Researcher: What is the target?

Modeller: An archaeal protein with an ArnR1-like winged helix-turn-helix domain. The binder is a nanobody.

Researcher: Here are the sequences.

Target: MSGRRTPYEIYWEILVFCKTPRSFTGIINRCDLNSKTGQEYLEFLVTRGYLLKVLAGEKTTYAATERAPEYIALFSRLYQNLFETVPGFRL

Starting nanobody: EVQLVESGGGLVRAGGSLRLSCAASLRPSDFEYYSMGWFRQDPGKEREFVAAIIVAVDLTSYPDSVKGRFTISKDNARNAVYLQMNNLKPEDTAVYYCAVSKRLIPRGGRYDYWGQGTQVTVSS

Predicted starting complex, target first:
């Protein structure tokens, strides 16, 4: 029995939440990440083209790019196929 | 803190249908990023999973005992989920509870807030 999320679940949570632009603090609070881990996940997703880091004045937000829906759909289908009869298992 | 109000329970004959509703006291903008479920419990028995939905992606789950007969759906505007129960059987008799999780995938299948329940009784 595991209480830890895999990185793939965390990417999925971030991308779903960032369908609208979100602040760093909003993302780490919603996705239950500390600041160091949160920065690593966001930097990775930006590097891979799933997130866009947007500066609006002095405020930085992150928004899912047009690549994000493919990842969201792939992960959702995998999760559905593995856990369709048992909610809440994590990969 | 989230309050959940179930409704729609009642007495129905075997083969009949009922539709349960669960309204959540959430900000409309928050509802999409939660997951919700239905559970049922007979007196003296453990609570049984019945249906779940991850609202943001419309991802639904059912155990084999109800698959094909029960359907969970959402209404984002009303912060509500529904459970359509068709072809009801006497063994479906139970108190039905709505639950919500703050996570898209509930940790260990656990939900954070629970309603008070609504009785469903299926007579032969």
């Amino acid at each position: 029995m595991s209480g830890r999320r895999t990185p793939y679940e965390i990417y999925w949570e971030i991308l779903v939440f960032c369908k609208t632009p979100r602040s760093f603090t909003g993302i780490i609070n919603r996705c239950d990440l500390n600041s160091k881990t949160g920065q690593e996940y966001l930097e990775f997703l930006v590097t891979r083209g799933y997130l866009l880091k947007v500066l609006a004045g002095e405020k930085t937000t992150y928004a899912a790019t047009e690549r994000a829906p493919e990842y969201i759909a792939l992960f959702s289908r995998l999760y559905q196929n593995l856990f369709e009869t048992v909610p809440g298992f994590r990969l | 803190e989230v309050q959940l109000v179930e409704s729609g329970g009642g007495l129905v004959r075997a083969g009949g249908s009922l539709r349960l509703s669960c309204a959540a006291s959430l900000r409309p903008s928050d509802f999409e990023y939660y997951s919700m479920g239905w559970f049922r419990q007979d007196p003296g028995k453990e609570r049984e999973f019945v249906a779940a939905i991850i609202v943001a992606v419309d991802l639904t789950s059912y155990p084999d005992s109800v698959k094909g007969r029960f359907t969970i759906s959402k209404d984002n505007a009303r912060n509500a989920v529904y459970l359509q129960m068709n072809n009801l059987k006497p063994e479906d008799t139970a108190v039905y509870y709505c639950a919500v999780s703050k996570r898209l995938i509930p940790r260990g299948g656990r939900y954070d807030y629970w309603g008070q329940g609504t009785q469903v009784t299926v007579s032969s």

Where does it sit?

Modeller: Against target helices bearing W12, E13, V16, R30, Y79 and Q80, and the loop from F83 to L91. Numbering is sequential along each chain, without an antibody scheme. The structures are models, and every binding effect is predicted by scoring them, not measured.

Researcher: What does the replacement L59->I do in CDR2?

Modeller: It ranks about the same, so the parent sequence stays. Isoleucine keeps leucine's contacts with target Y79 and Q80 and adds S76, suggesting that either hydrophobic shape fits.

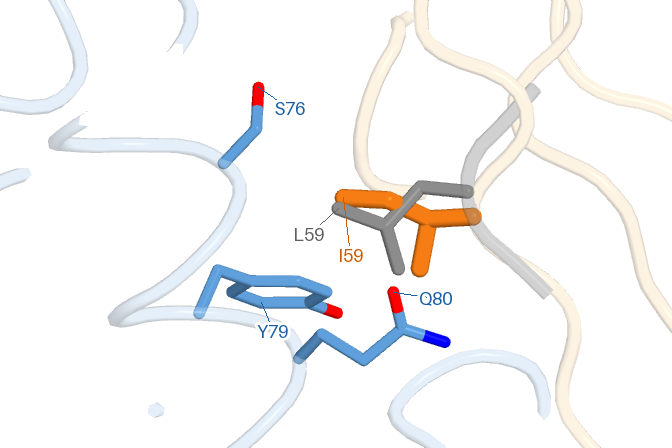
L59->I beside target S76, Y79 and Q80, with the old side chain gray, the new one orange and target residues blue. These views use one predicted model apiece and draw its polar contacts as dashes; a bond that most other predictions lack is treated as absent in the text.

Researcher: And Y34->S in CDR1 with L59->V?

Modeller: That variant is superior by the score and becomes the parent sequence. Tyrosine only grazed target R30, and serine makes no lasting contact. Valine covers target S76, Y79 and Q80, while binder D30 gains a salt bridge to target R30. Neither replacement can be credited alone.

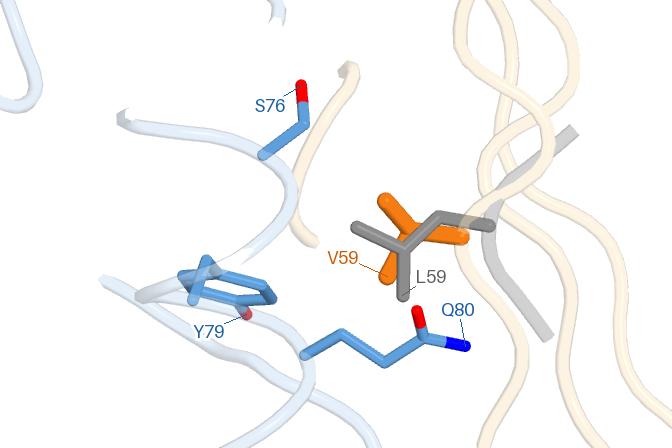
L59->V with target S76, Y79 and Q80.

Researcher: What about D30->L in CDR1 and R103->E in CDR3?

Modeller: They are predicted to impair binding. Leucine cannot keep the salt bridge to target R30, and glutamate loses arginine's hydrogen bond to that residue's backbone. Binder R107 also loses its salt bridge to target D32, an acid that may make E103 an unwelcome neighbour.

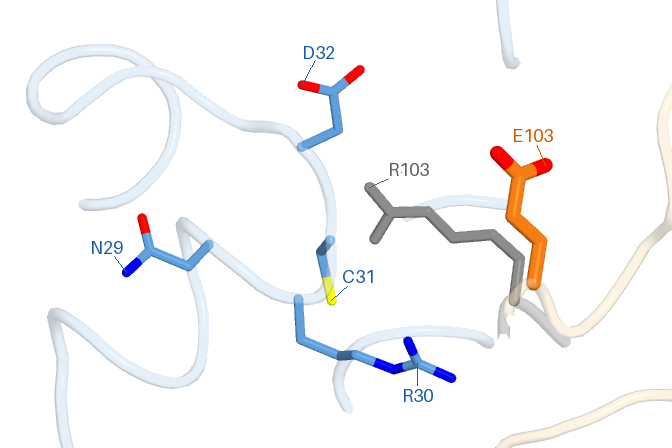
R103->E near target N29, R30, C31 and D32.

Researcher: Suppose D30->N comes with I54->L in CDR2?

Modeller: The variant ranks worse. Leucine retains target Y79 and adds W12, but neutral asparagine loses the salt bridge to target R30. The missing charge may matter, though both positions change.

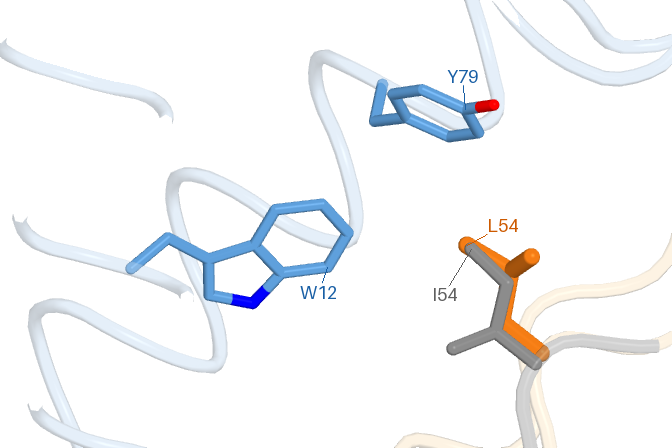
I54->L with target W12 and Y79.

Researcher: How do R103->Y and Y111->F fare in CDR3?

Modeller: This variant is more likely to bind, by the model, and both carry forward. Tyrosine trades arginine's backbone hydrogen bond for packing against target R30 and D32. Phenylalanine meets target F89, where the old tyrosine only brushed P87. Both rings plausibly help cover target surface.

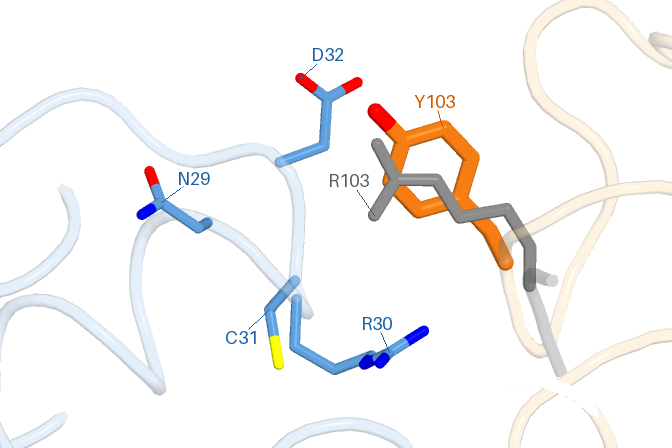
R103->Y beside target N29, R30, C31 and D32.

Researcher: What follows from Y33->D in CDR1 and G109->R in CDR3?

Modeller: The pair is inferior by the score. Aspartate forms a salt bridge with target R22 but gives up the ring's packing against V16, F17 and R30. Arginine, like glycine, hardly engages target R90, whose charge it shares. Lost hydrophobic cover is one likely cost.

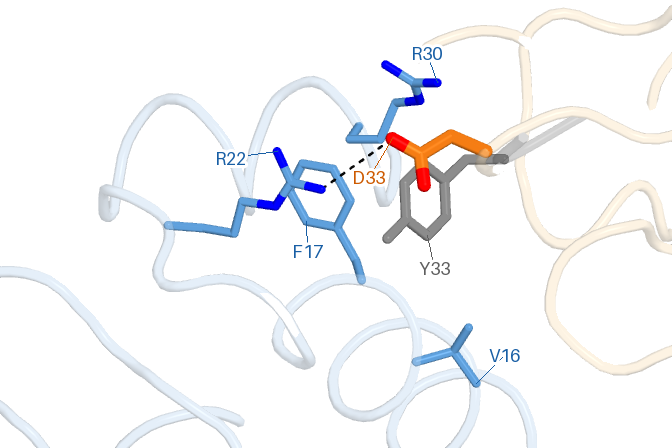
Y33->D with target V16, F17, R22 and R30.

Researcher: And S61->G in CDR2 with Y103->L?

Modeller: By the model, that is less likely to bind. Glycine loses serine's hydrogen bond to the target F83 backbone and its contact with P87. Leucine scarcely reaches target R30, whereas tyrosine lay against R30 and D32. Both losses could contribute.

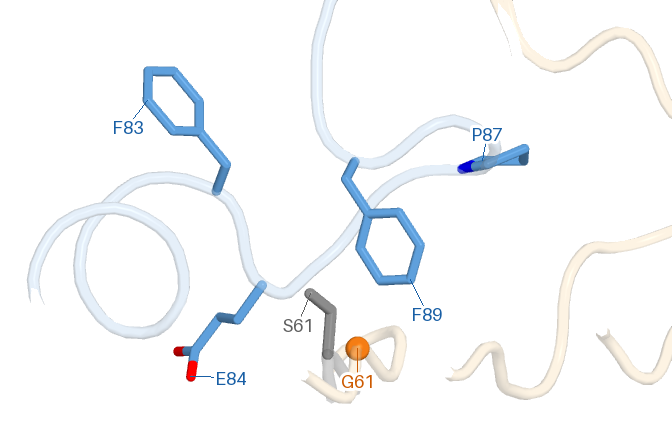
S61->G near target F83, E84, P87 and F89.

Researcher: What about S61->W alone?

Modeller: It is predicted to improve binding and joins the parent sequence. Tryptophan keeps the hydrogen bond to the target F83 backbone, adds one to the Q80 backbone, and spreads across Y79, Q80 and E84 through P87. Its broad ring apparently fills space between helix and loop that serine left open.

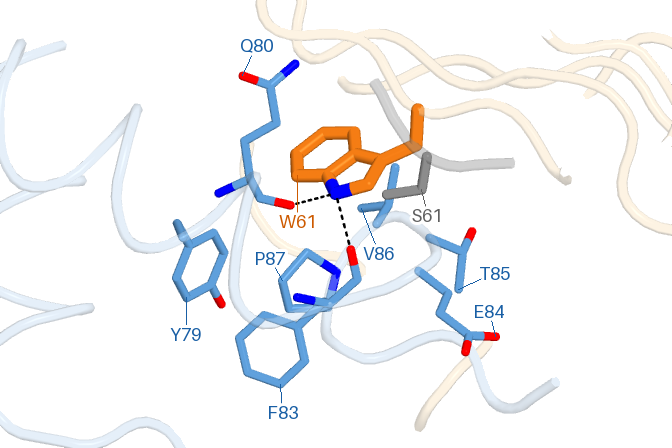
S61->W with target Y79, Q80 and F83 through P87.

Researcher: How about Y33->W with A52->L in CDR2?

Modeller: That ranks far worse. Tryptophan keeps target V16 and F17 and reaches K19, but loses R30 and tyrosine's hydrogen bond to R22. Leucine touches target V86, as alanine did, while binder W61 loses P87 and its hydrogen bond to Q80. Crowding is possible, but the contacts don't fully explain so large a drop.

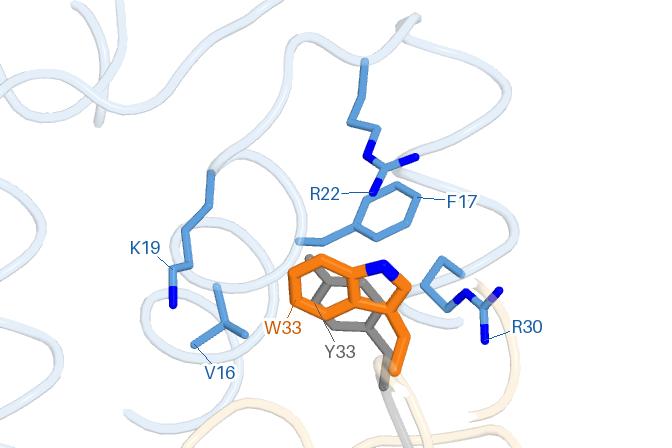
Y33->W with target V16, F17, K19, R22 and R30.

Researcher: What do V57->Y and V59->I do in CDR2?

Modeller: Together they are inferior by the score. Tyrosine extends from target V16 to K19 and I72, but isoleucine only skims Q80, which valine rested against. Binder Y33 loses target V16 and R22, and binder D30 its salt bridge, so the added bulk may displace CDR1.

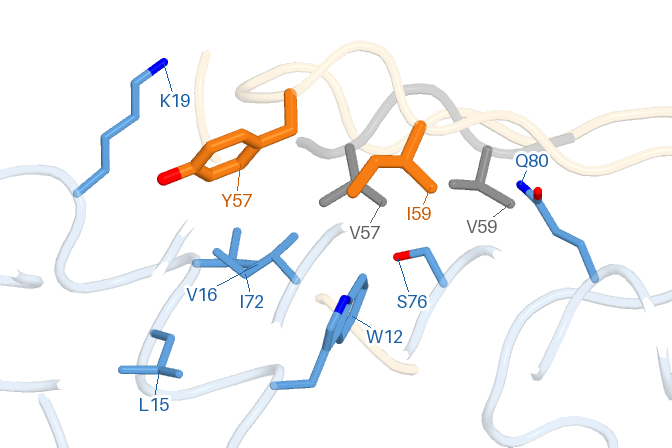
V57->Y and V59->I among target W12, L15, V16, K19, I72, S76 and Q80.

Researcher: And W61->Q with R107->K in CDR3?

Modeller: The prediction is impaired binding. Glutamine retains the hydrogen bond to target F83 but covers only E84 and P87. Lysine keeps the salt bridge to target D32, losing arginine's bridge to E13 and hydrogen bond to the C31 backbone. Each seems to preserve only part of its predecessor's role.

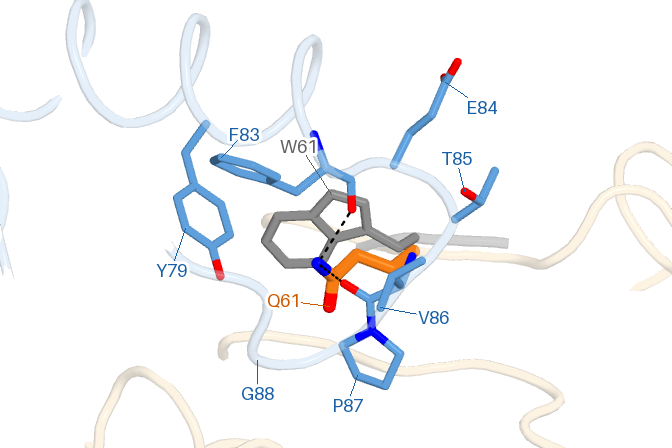
W61->Q with target Y79 and F83 through G88.

Researcher: What happens with Y33->E and I54->V?

Modeller: The variant is less likely to bind, by the model. Valine keeps isoleucine's contact with target W12. Glutamate forms salt bridges with target R22 and R30 and still meets F17, but leaves V16, and binder D30 loses its own bridge. Added charge apparently does not guarantee a gain here.

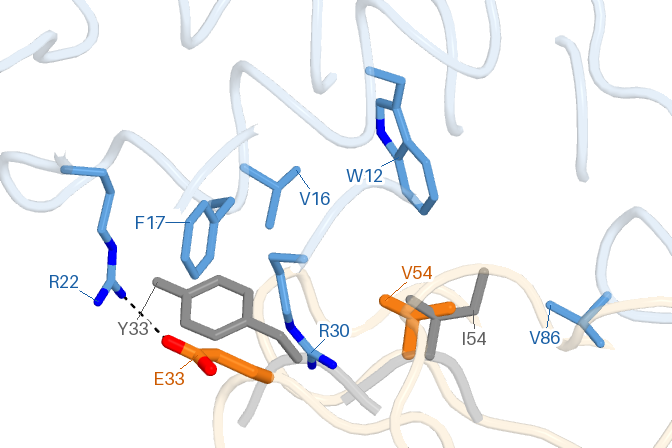
Y33->E and I54->V with target W12, V16, F17, R22, R30 and V86.

Researcher: What about T60->Y in CDR2 and G109->D?

Modeller: They are level with the parent sequence by the score, and neither is kept. Binder position 60 bonds to target Q80 through its backbone with either side chain. Aspartate keeps glycine's backbone bond to target G88 and adds backbone and salt-bridge links to R90. Exposure to water may limit their worth.

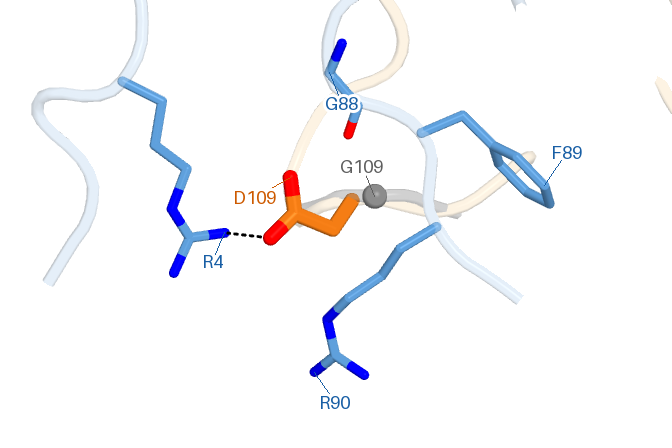
G109->D near target R4, G88, F89 and R90.

Researcher: And T60->Y with R107->K?

Modeller: This pairing ranks worse. The backbone bond to target Q80 persists, while lysine again holds D32 but loses E13 and C31. Arginine's forked, hydrogen-bonding tip probably serves these partners better, although lysine is not tested alone here.

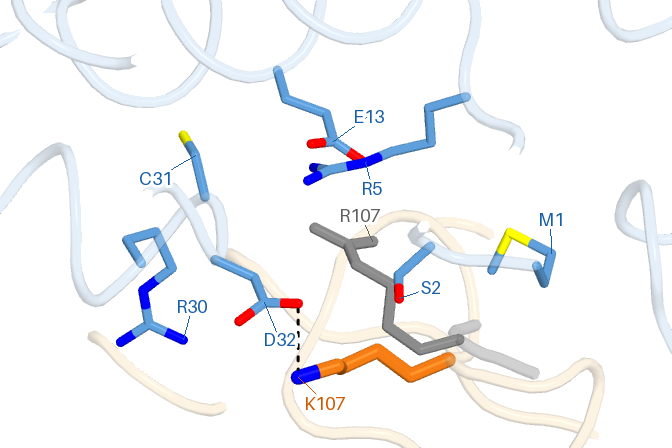
R107->K with target M1, S2, R5, E13, R30, C31 and D32.

Researcher: How do V59->L and W61->S compare?

Modeller: These reversions are predicted to impair binding. Leucine adds target S76 and Y79 to valine's Q80 contact, and binder K67 regains a salt bridge to target E84. Serine, however, keeps only the hydrogen bond to target F83. That fits the earlier gain from tryptophan alone.

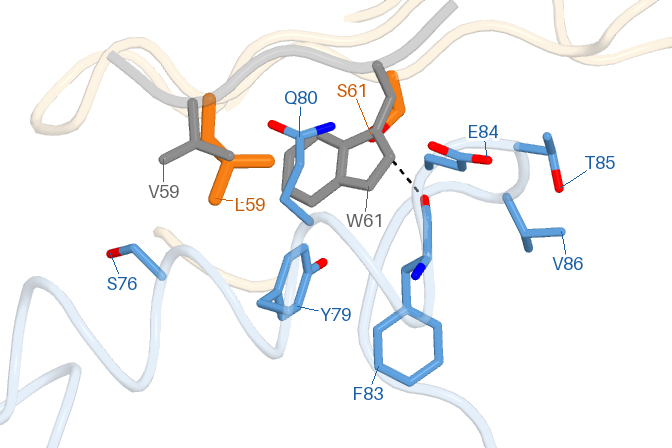
W61->S and V59->L with target S76, Y79, Q80 and F83 through V86.

Researcher: What about T60->I with P106->L in CDR3?

Modeller: The variant is superior by the score, and both are kept. Isoleucine preserves the backbone bond to target Q80. Leucine retains proline's contact with target V86 and adds F89, plausibly suiting this hydrophobic loop, though its share of the gain is unknown.

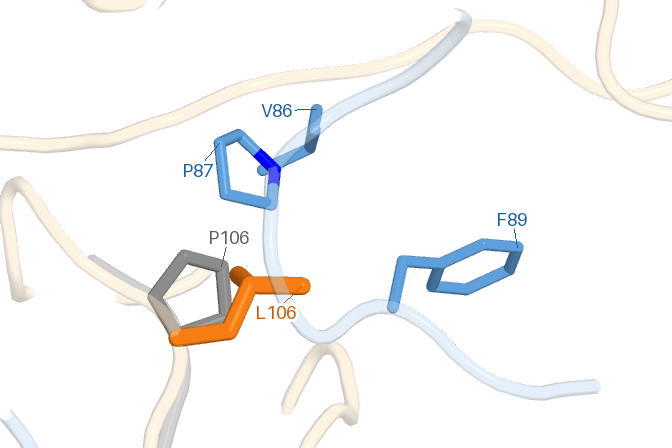
P106->L with target V86, P87 and F89.

Researcher: Which design is best overall?

Modeller: That last variant, carrying Y34->S, L59->V, T60->I, S61->W, R103->Y, P106->L and Y111->F. It ranks far better than the start, with a confidently predicted interface.

Final nanobody: EVQLVESGGGLVRAGGSLRLSCAASLRPSDFEYSSMGWFRQDPGKEREFVAAIIVAVDVIWYPDSVKGRFTISKDNARNAVYLQMNNLKPEDTAVYYCAVSKYLILRGGRFDYWGQGTQVTVSS

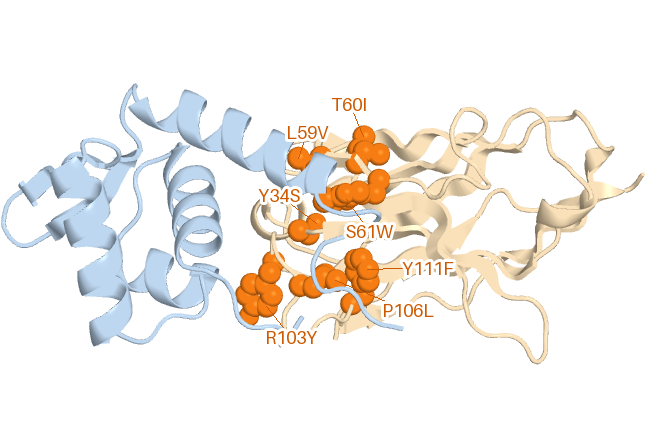
The final complex, with the target pale blue, the binder pale orange and side chains differing from the start as orange spheres.

Researcher: So what does this target want from a binder?

Modeller: The predictions favor broad packing with well-placed polar bonds. The clearest case is binder W61, spanning target Y79 to P87 and bonding to the backbone. Evidence from paired replacements also favors tyrosine at binder 33 against target V16, F17 and R22, tyrosine at 103 beside D32, and arginine at 107 bridging E13 and D32. Hydrophobic binder L106 and F111 meet target F89, while I54, V57, L104 and I105 cover the helix around W12 and V16. Binder 59 accepts a modest aliphatic side chain, and 60 bonds through its backbone.

The predictions argue against shrinking binder 61, lysine at 107, acids at 33 or 103, and the bulkier combinations at 33 with 52 and 57 with 59. They also lean toward keeping binder D30, although its salt bridge is absent from the final model.